# Nanobody mutants against a molybdopterin synthase subunit

The target is the molybdopterin synthase sulfur carrier subunit from Hypocreales.

Target sequence: MRGDQRKSSKFPSSTSNNFLSTTQSSPNFLEFSRHLASTMSSVPKPPTGHFNVLYFASASSFTGKDYEALPATMPLNKLFAELESKYPGMKAKILDSCLVTVNLDYVDSPSEEGASDTVIQEADEVAIIPPVSSG

Starting nanobody, numbered sequentially: EVQLVESGGGVVQPGGSLRLSCAASGFTFSNSDMYWYRQAAGIERELIARIIFWGRTDYVDSVKGRFTISRDNSENTMYLQMNSLRAEDTGLYYCAKNPTRTLRVENLIWGQGTLVTVSS

Predicted structure:
Amino acid sequence: MRGDQRKSSKFPSSTSNNFLSTTQSSPNFLEFSRHLASTMSSVPKPPTGHFNVLYFASASSFTGKDYEALPATMPLNKLFAELESKYPGMKAKILDSCLVTVNLDYVDSPSEEGASDTVIQEADEVAIIPPVSSG
Amino acid sequence: EVQLVESGGGVVQPGGSLRLSCAASGFTFSNSDMYWYRQAAGIERELIARIIFWGRTDYVDSVKGRFTISRDNSENTMYLQMNSLRAEDTGLYYCAKNPTRTLRVENLIWGQGTLVTVSS
Repeated sequence: MRGDQRKSSKFPSSTSNNFLSTTQSSPNFLEFSRHLASTMSSVPKPPTGHFNVLYFASASSFTGKDYEALPATMPLNKLFAELESKYPGMKAKILDSCLVTVNLDYVDSPSEEGASDTVIQEADEVAIIPPVSSG
Repeated sequence: EVQLVESGGGVVQPGGSLRLSCAASGFTFSNSDMYWYRQAAGIERELIARIIFWGRTDYVDSVKGRFTISRDNSENTMYLQMNSLRAEDTGLYYCAKNPTRTLRVENLIWGQGTLVTVSS
């Protein structure tokens, strides 16, 4: 089977890997990247003065939601406190061990040493990404 | 300065195995997501696997189940275990990283590559 790697020389360069490289063959995209992109593009814009929190994997199961809008502007540590209040047990089960991104950029979790000073702004997308398996 | 140095490439028969290494320096390895790409002759580099800084792994369908990406933060080294190799796996294998802490796959910093040849 030689055909998998016969993409022609006219394709974009190997460094043109934006998160949503969906115009190429779908078998060559990372599964997690496809899932994240699909979730982000299916989420409606939040109401004026709000941001979206996106829940992945066990965070989605725990909250029963894929996303929700919350009032901006909000410090990240306040978000974590409000999530624990709204979803009791979420801190111990999810938030203590999750990745957090704001608009796809990693931010320090408030649960980690060196407490986050991140402030979430209107129309931001905050992703809560629990670990799957670590290798 | 950031350096990524691949090793472990070679000539192997179909069905065989190879283990590639990527030795990293010049940055905080334990906080960085790492990538493997490969490039066959005349084709653009293709992403094959990623390992997130705390261990989550992702693969493209063509290598899932055959290749395993891993990391050793105490040795600043990423690995690619390649099993059940096929002729279409022949190519230059590169490790790469983002220049900043992001899930975006863009503007990667590259190693020099190590050659894998699968032929009988």

All structures and outcomes here come from computation, not from experiment.

## I52V

Q: The binder's Ile52, in CDR2, only grazes target Tyr106. Does I52V reduce the binder's hold?

A: Yes, the predicted hold is greatly reduced, and no reliable pose emerges. So faint a contact hardly explains the loss.

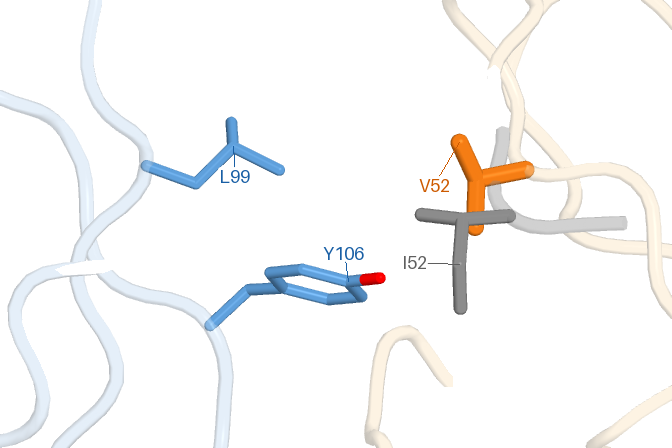
I52V near target Leu99 and Tyr106, with the old side chain gray, the new one orange and target residues blue. Dashes in these pictures mark polar contacts in a single prediction; the discussion ignores those that don't recur across predictions.

## L103V

Q: In CDR3, Leu103 nestles against target Phe32, Thr101 and Tyr106 and shares a backbone hydrogen bond with target Leu104. Could L103V cost some grip?

A: Yes, the modelled grip loosens sharply, leaving no convincing complex. Valine may be too short to fill this site.

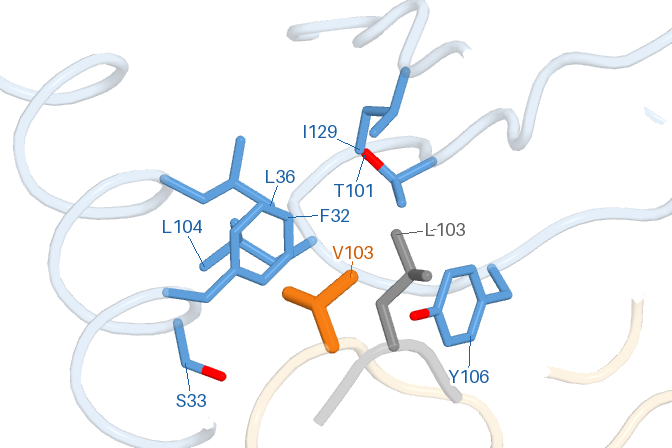
L103V among target Phe32, Thr101, Leu104 and Tyr106.

## T102S

Q: CDR3's Thr102 hydrogen-bonds to target Asp105 and the backbone of target Leu104. T102S: keep or toss?

A: Keep; predicted binding improves, making this mutant the incumbent, the design that further replacements build on. Serine retains both bonds, and a shifted pose brings framework Arg45 against target Phe11. Shedding a methyl may let the loop settle more comfortably.

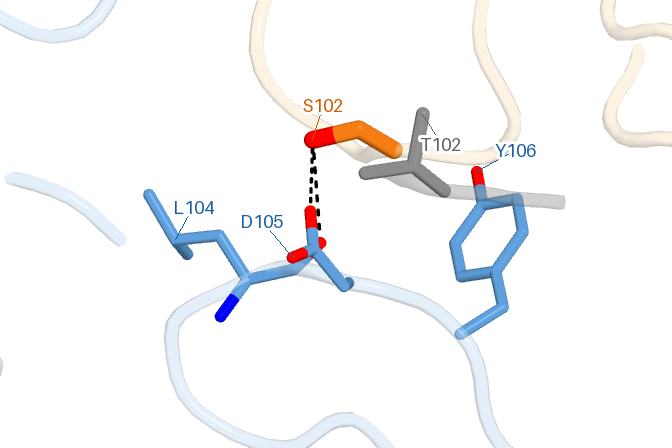
T102S beside target Leu104, Asp105 and Tyr106.

## L103I

Q: Binder Leu103 now rests against target Thr101, Leu104 and Tyr106. Does binding rise after L103I?

A: No, it is predicted to fall steeply, with no dependable pose. Isoleucine matches leucine in size, so branching next to the backbone is the likely problem.

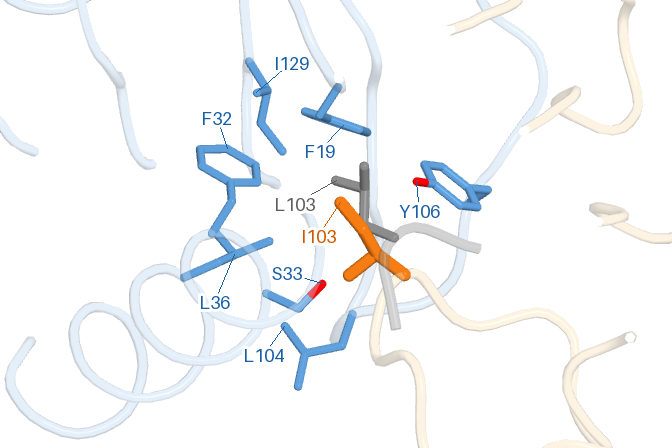
L103I among target Phe32, Leu36, Leu104 and Tyr106.

## R101M

Q: CDR3's Arg101 lies against target Tyr106, and their backbones hydrogen-bond. With R101M as the only difference, would binding remain the same?

A: No, computed binding drops sharply, and the binder cannot be placed reliably. Methionine is long but neutral, suggesting that arginine's charged tip matters.

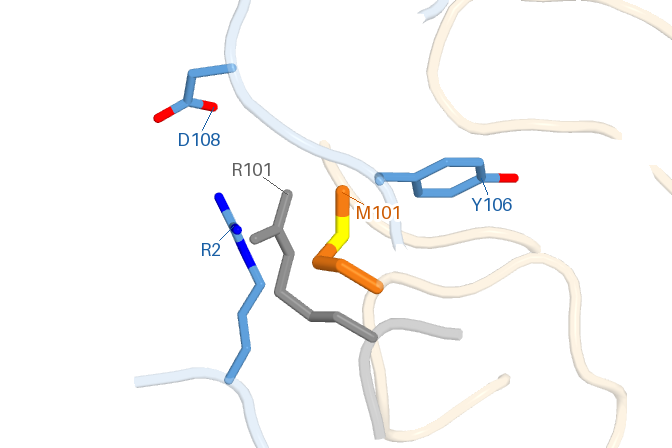
R101M near target Tyr106 and Asp108.

## L103M

Q: Does L103M, replacing the binder leucine that meets target Thr101, Leu104 and Tyr106, reduce the hold?

A: Yes, the expected hold is far weaker, with no trustworthy pose. Flexible methionine is also hydrophobic, so the site probably selects for shape too.

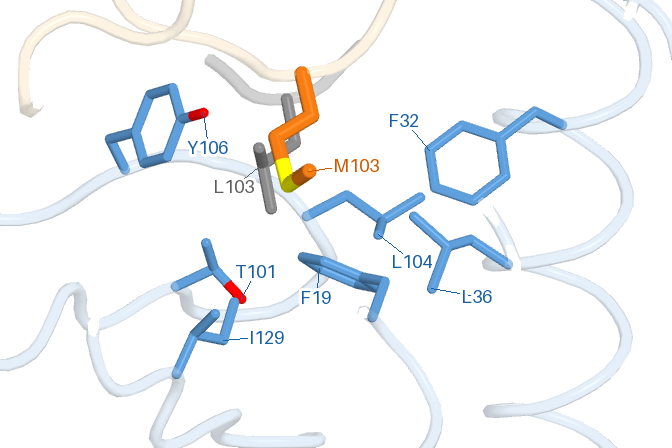
L103M among target Thr101, Leu104 and Tyr106.

## I52F

Q: Binder Ile52 makes only glancing contact with target Tyr106. Could I52F cost some grip?

A: No, the predicted grip tightens, and this becomes the incumbent. Phe52 meets target Phe32. As the pose adjusts, binder Trp54 gains target Tyr106, while binder Arg56 leaves target Val132. The ring plausibly fills space that isoleucine and valine leave empty.

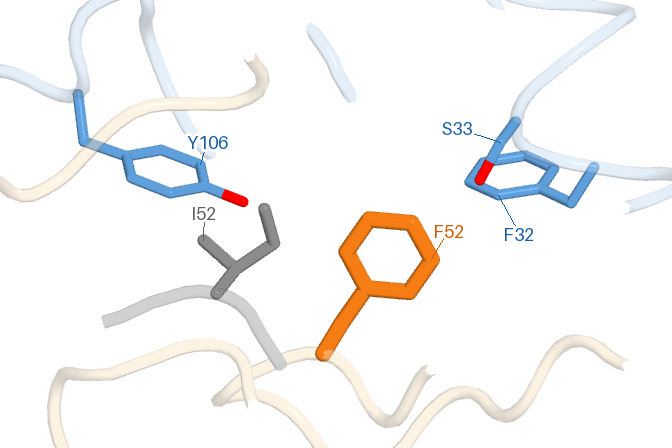
I52F with target Phe32, Ser33 and Tyr106.

## S102L

Q: Binder Ser102 hydrogen-bonds to the target's Asp105 and Leu104 backbone. S102L: keep or toss?

A: Toss; modelled binding worsens greatly, and no credible complex forms. Leucine has no hydroxyl and probably crowds this polar spot.

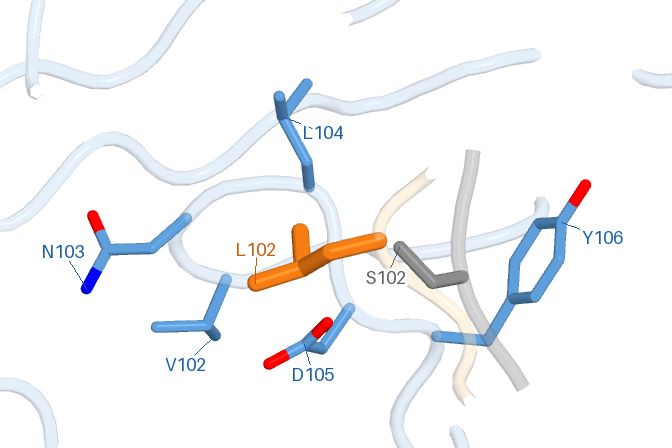
S102L laid onto the earlier pose, near target Leu104 and Asp105.

## R104L

Q: CDR3's Arg104 engages the target through a salt bridge to Asp105, a hydrogen bond to Asn103's backbone and packing with Leu104. Does binding rise after R104L?

A: No, predicted binding falls a long way. Only the packing survives, and in the altered pose binder Asp58 loses its bonds to the backbone of target Glu31 and Ser33. Hydrophobic contact apparently cannot replace the polar links.

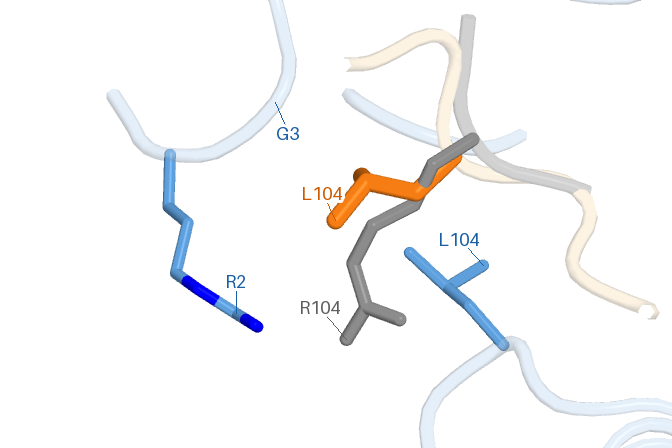
R104L near target Arg2, Gly3 and Leu104, with the old binder laid onto the new pose.

## R101S + L103W

Q: Binder Arg101 and Leu103 both touch target Tyr106 and pair with the target's backbone. Would binding remain the same with R101S + L103W?

A: No, it is expected to decrease greatly, and the pose is unresolved. Serine may offer too little and tryptophan too much, but their effects cannot be separated.

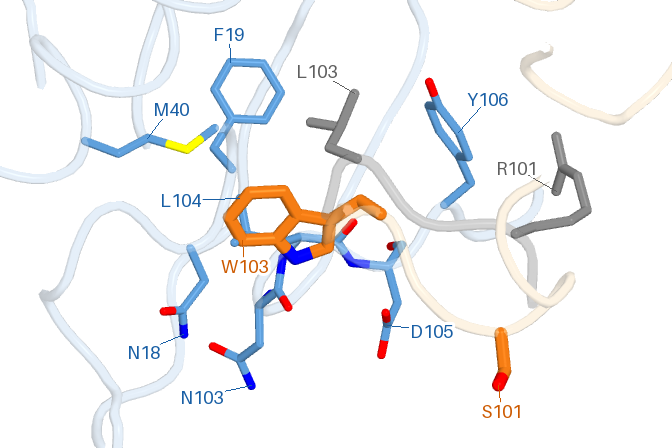
R101S + L103W laid onto the earlier pose, near target Met40, Leu104 and Tyr106.

## R50Y

Q: CDR2's Arg50 leans on target Leu30 and hydrogen-bonds to target Ser33. Does R50Y reduce the hold?

A: Yes, the computed hold is reduced. Tyrosine still bonds to Ser33 but loses Leu30, and binder Asp58 gives up its packing with target Phe32 and its bond to Ser33's backbone. A rigid ring may unsettle this network.

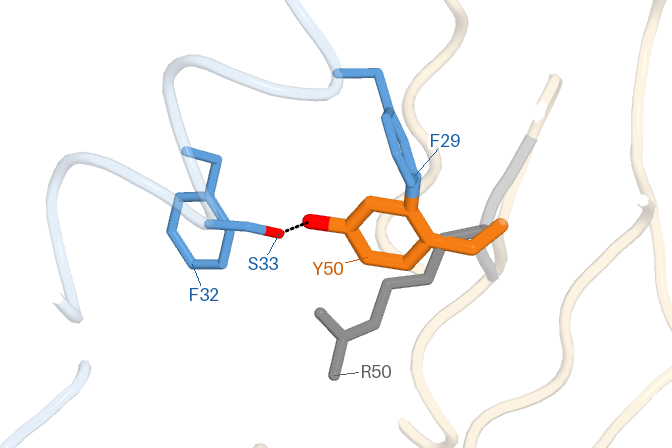
R50Y near target Phe32 and Ser33, with the old binder laid onto the new pose.

## S102M + L103I

Q: Binder Ser102 and Leu103 both bond to target Leu104's backbone, and contact target Asp105 and Tyr106 respectively. Could S102M + L103I cost some grip?

A: Yes, the predicted grip loosens drastically, with no clear pose. L103I alone is already harmful in an earlier design, and losing serine's hydroxyl may add to that.

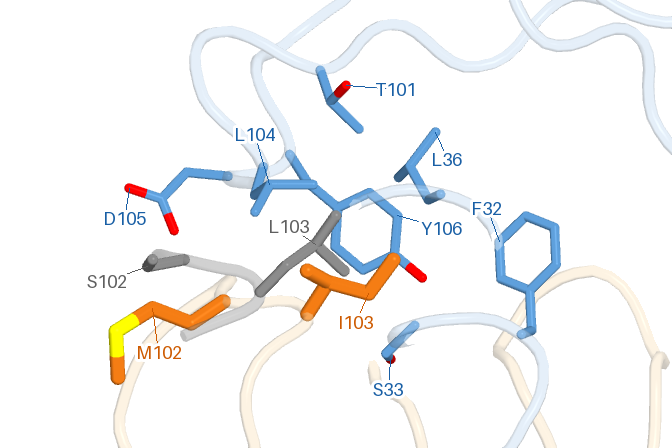
S102M + L103I beside target Leu104, Asp105 and Tyr106.

## R50F

Q: R50F replaces the binder arginine that contacts target Leu30 and Ser33. Keep or toss?

A: Toss; modelled binding worsens. Phenylalanine merely brushes Ser33, and binder Asp58 loses its contacts with target Phe32 and Ser33's backbone. Both aromatic mutants suggest that this position needs a flexible, polar side chain.

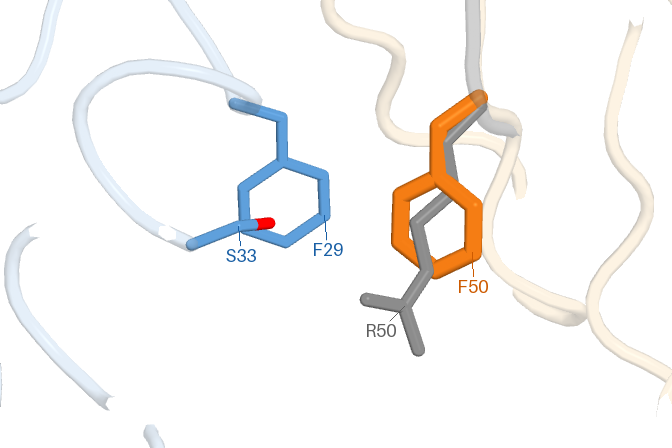
R50F near target Phe29 and Ser33, with the old binder laid onto the new pose.

## P99L + T100S

Q: Neither Pro99 nor Thr100 in CDR3 touches the target consistently. Does binding rise after P99L + T100S?

A: Yes, predicted binding rises, and this mutant becomes the incumbent. Neither new residue makes lasting contact, and the shifted binder's Val60 leaves target Asn28, so contacts do not explain the gain. Together, the replacements may change how the loop bends.

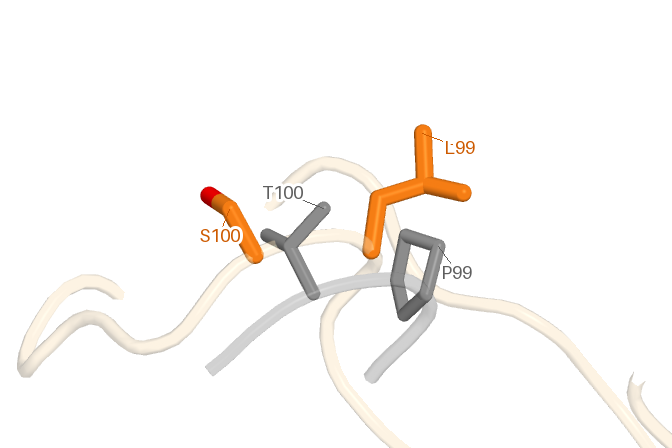
P99L + T100S, with no target residue close enough to draw.

## L103T

Q: Binder Leu103 still sits against target Thr101, Leu104 and Tyr106. With only L103T changed, would binding remain the same?

A: No, computed binding decreases sharply. Threonine touches target Leu36 and Tyr106 and hydrogen-bonds with target Ser33 and Leu104. The pose moves, giving binder Trp54 a contact with target Phe32 but costing binder Asp58 contacts along target Glu31 to Ser33. New hydrogen bonds seem a poor trade for leucine's hydrophobic fit.

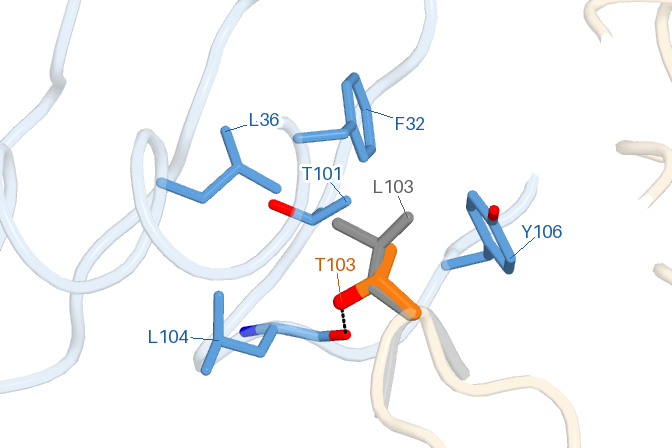
L103T near target Leu36, Leu104 and Tyr106, with the old binder laid onto the new pose.

## R56G

Q: CDR2's Arg56 rests on target Phe32. Does R56G reduce the hold?

A: Yes, the predicted hold weakens. Glycine only skims target Val132, and binder Asp58 loses a hydrogen bond to target Ser33, although binder Val60 gains target Asn28 and Leu30. Arginine's long side chain probably helps cover the Phe32 ring.

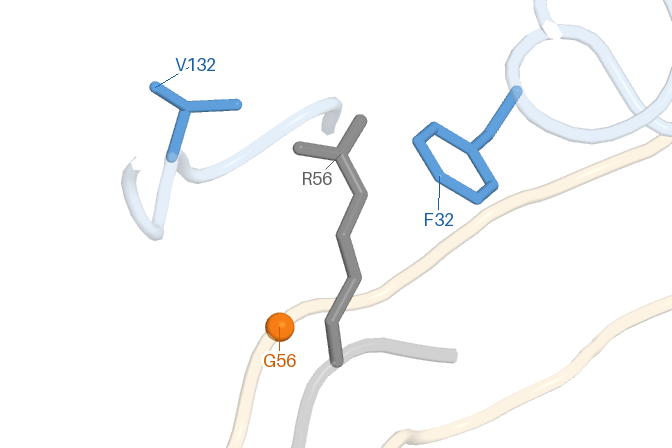
R56G beside target Phe32 and Val132.

## R101G + L103A

Q: Binder Arg101 and Leu103 both press against target Tyr106. Could R101G + L103A cost some grip?

A: Yes, the expected grip loosens greatly, and no reliable pose remains. Trimming both side chains likely strips away packing, though neither replacement can be blamed alone.

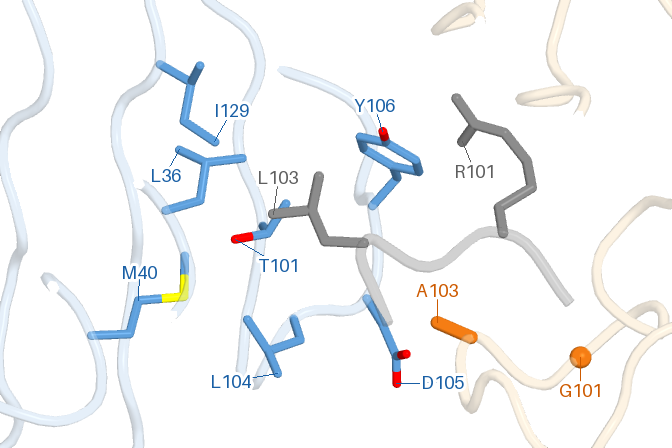
R101G + L103A laid onto the earlier pose, near target Thr101, Leu104 and Tyr106.

## L103I

Q: In an incumbent now also carrying I52F + P99L + T100S, Leu103 still contacts target Thr101, Leu104 and Tyr106. L103I: keep or toss?

A: Toss; predicted binding worsens, though by less than before. Isoleucine keeps the backbone bond and trades target Thr101 for Leu36. Binder Arg101 gains a salt bridge to target Asp108, but binder Ser102 loses target Asp105, and binder Asp58 approaches the like-charged target Glu31. Those costs presumably outweigh the gains.

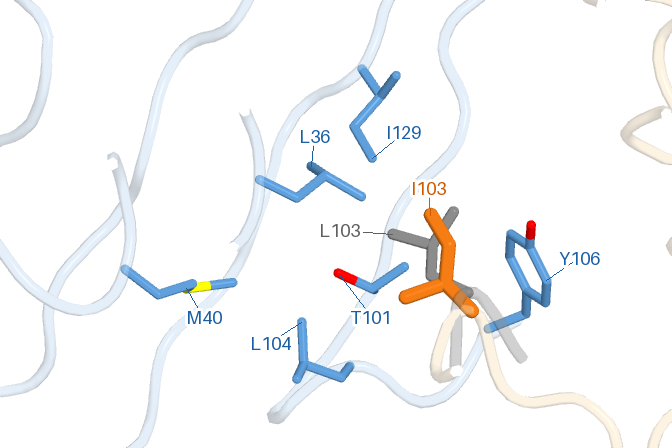
L103I among target Leu36, Thr101, Leu104 and Tyr106.

## I52F + P99L + T100S + T102S

The best design carries these four replacements. It has a confidently modelled interface and is predicted to bind far better than the start.

Final sequence: EVQLVESGGGVVQPGGSLRLSCAASGFTFSNSDMYWYRQAAGIERELIARIFFWGRTDYVDSVKGRFTISRDNSENTMYLQMNSLRAEDTGLYYCAKNLSRSLRVENLIWGQGTLVTVSS

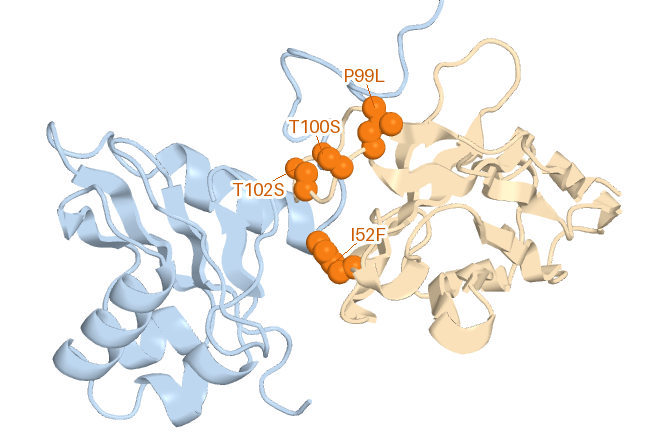
The final complex, with the target pale blue, the binder pale orange and side chains that differ from the start as orange spheres.

## What this target wants

The predictions favor a CDR3 that pairs with the backbone of target Leu104 and Tyr106. On the binder, that means arginine at 101, small, polar serine at 102 and leucine at 103, which beats every alternative tried. Binder Arg104 also outperforms leucine, although the final model shows only its packing contact.

In CDR2, they favor aromatics against the target's hydrophobic surface: binder Phe52 on target Phe32, and binder Phe53 and Trp54 on target Leu99 and Tyr106. Binder Arg50, Arg56 and Asp58 hold the target stretch from Leu30 to Ser33, helped by a salt bridge from framework Lys64 to target Glu31. The roles of Phe53, Trp54, Asp58 and Lys64 rest on modelled contacts alone.

On the binder, the predictions argue against shrinking positions 52 or 56, placing a ring at 50, adding hydrophobic bulk at 102, reshaping Leu103 or swapping the CDR3 arginines for neutral residues.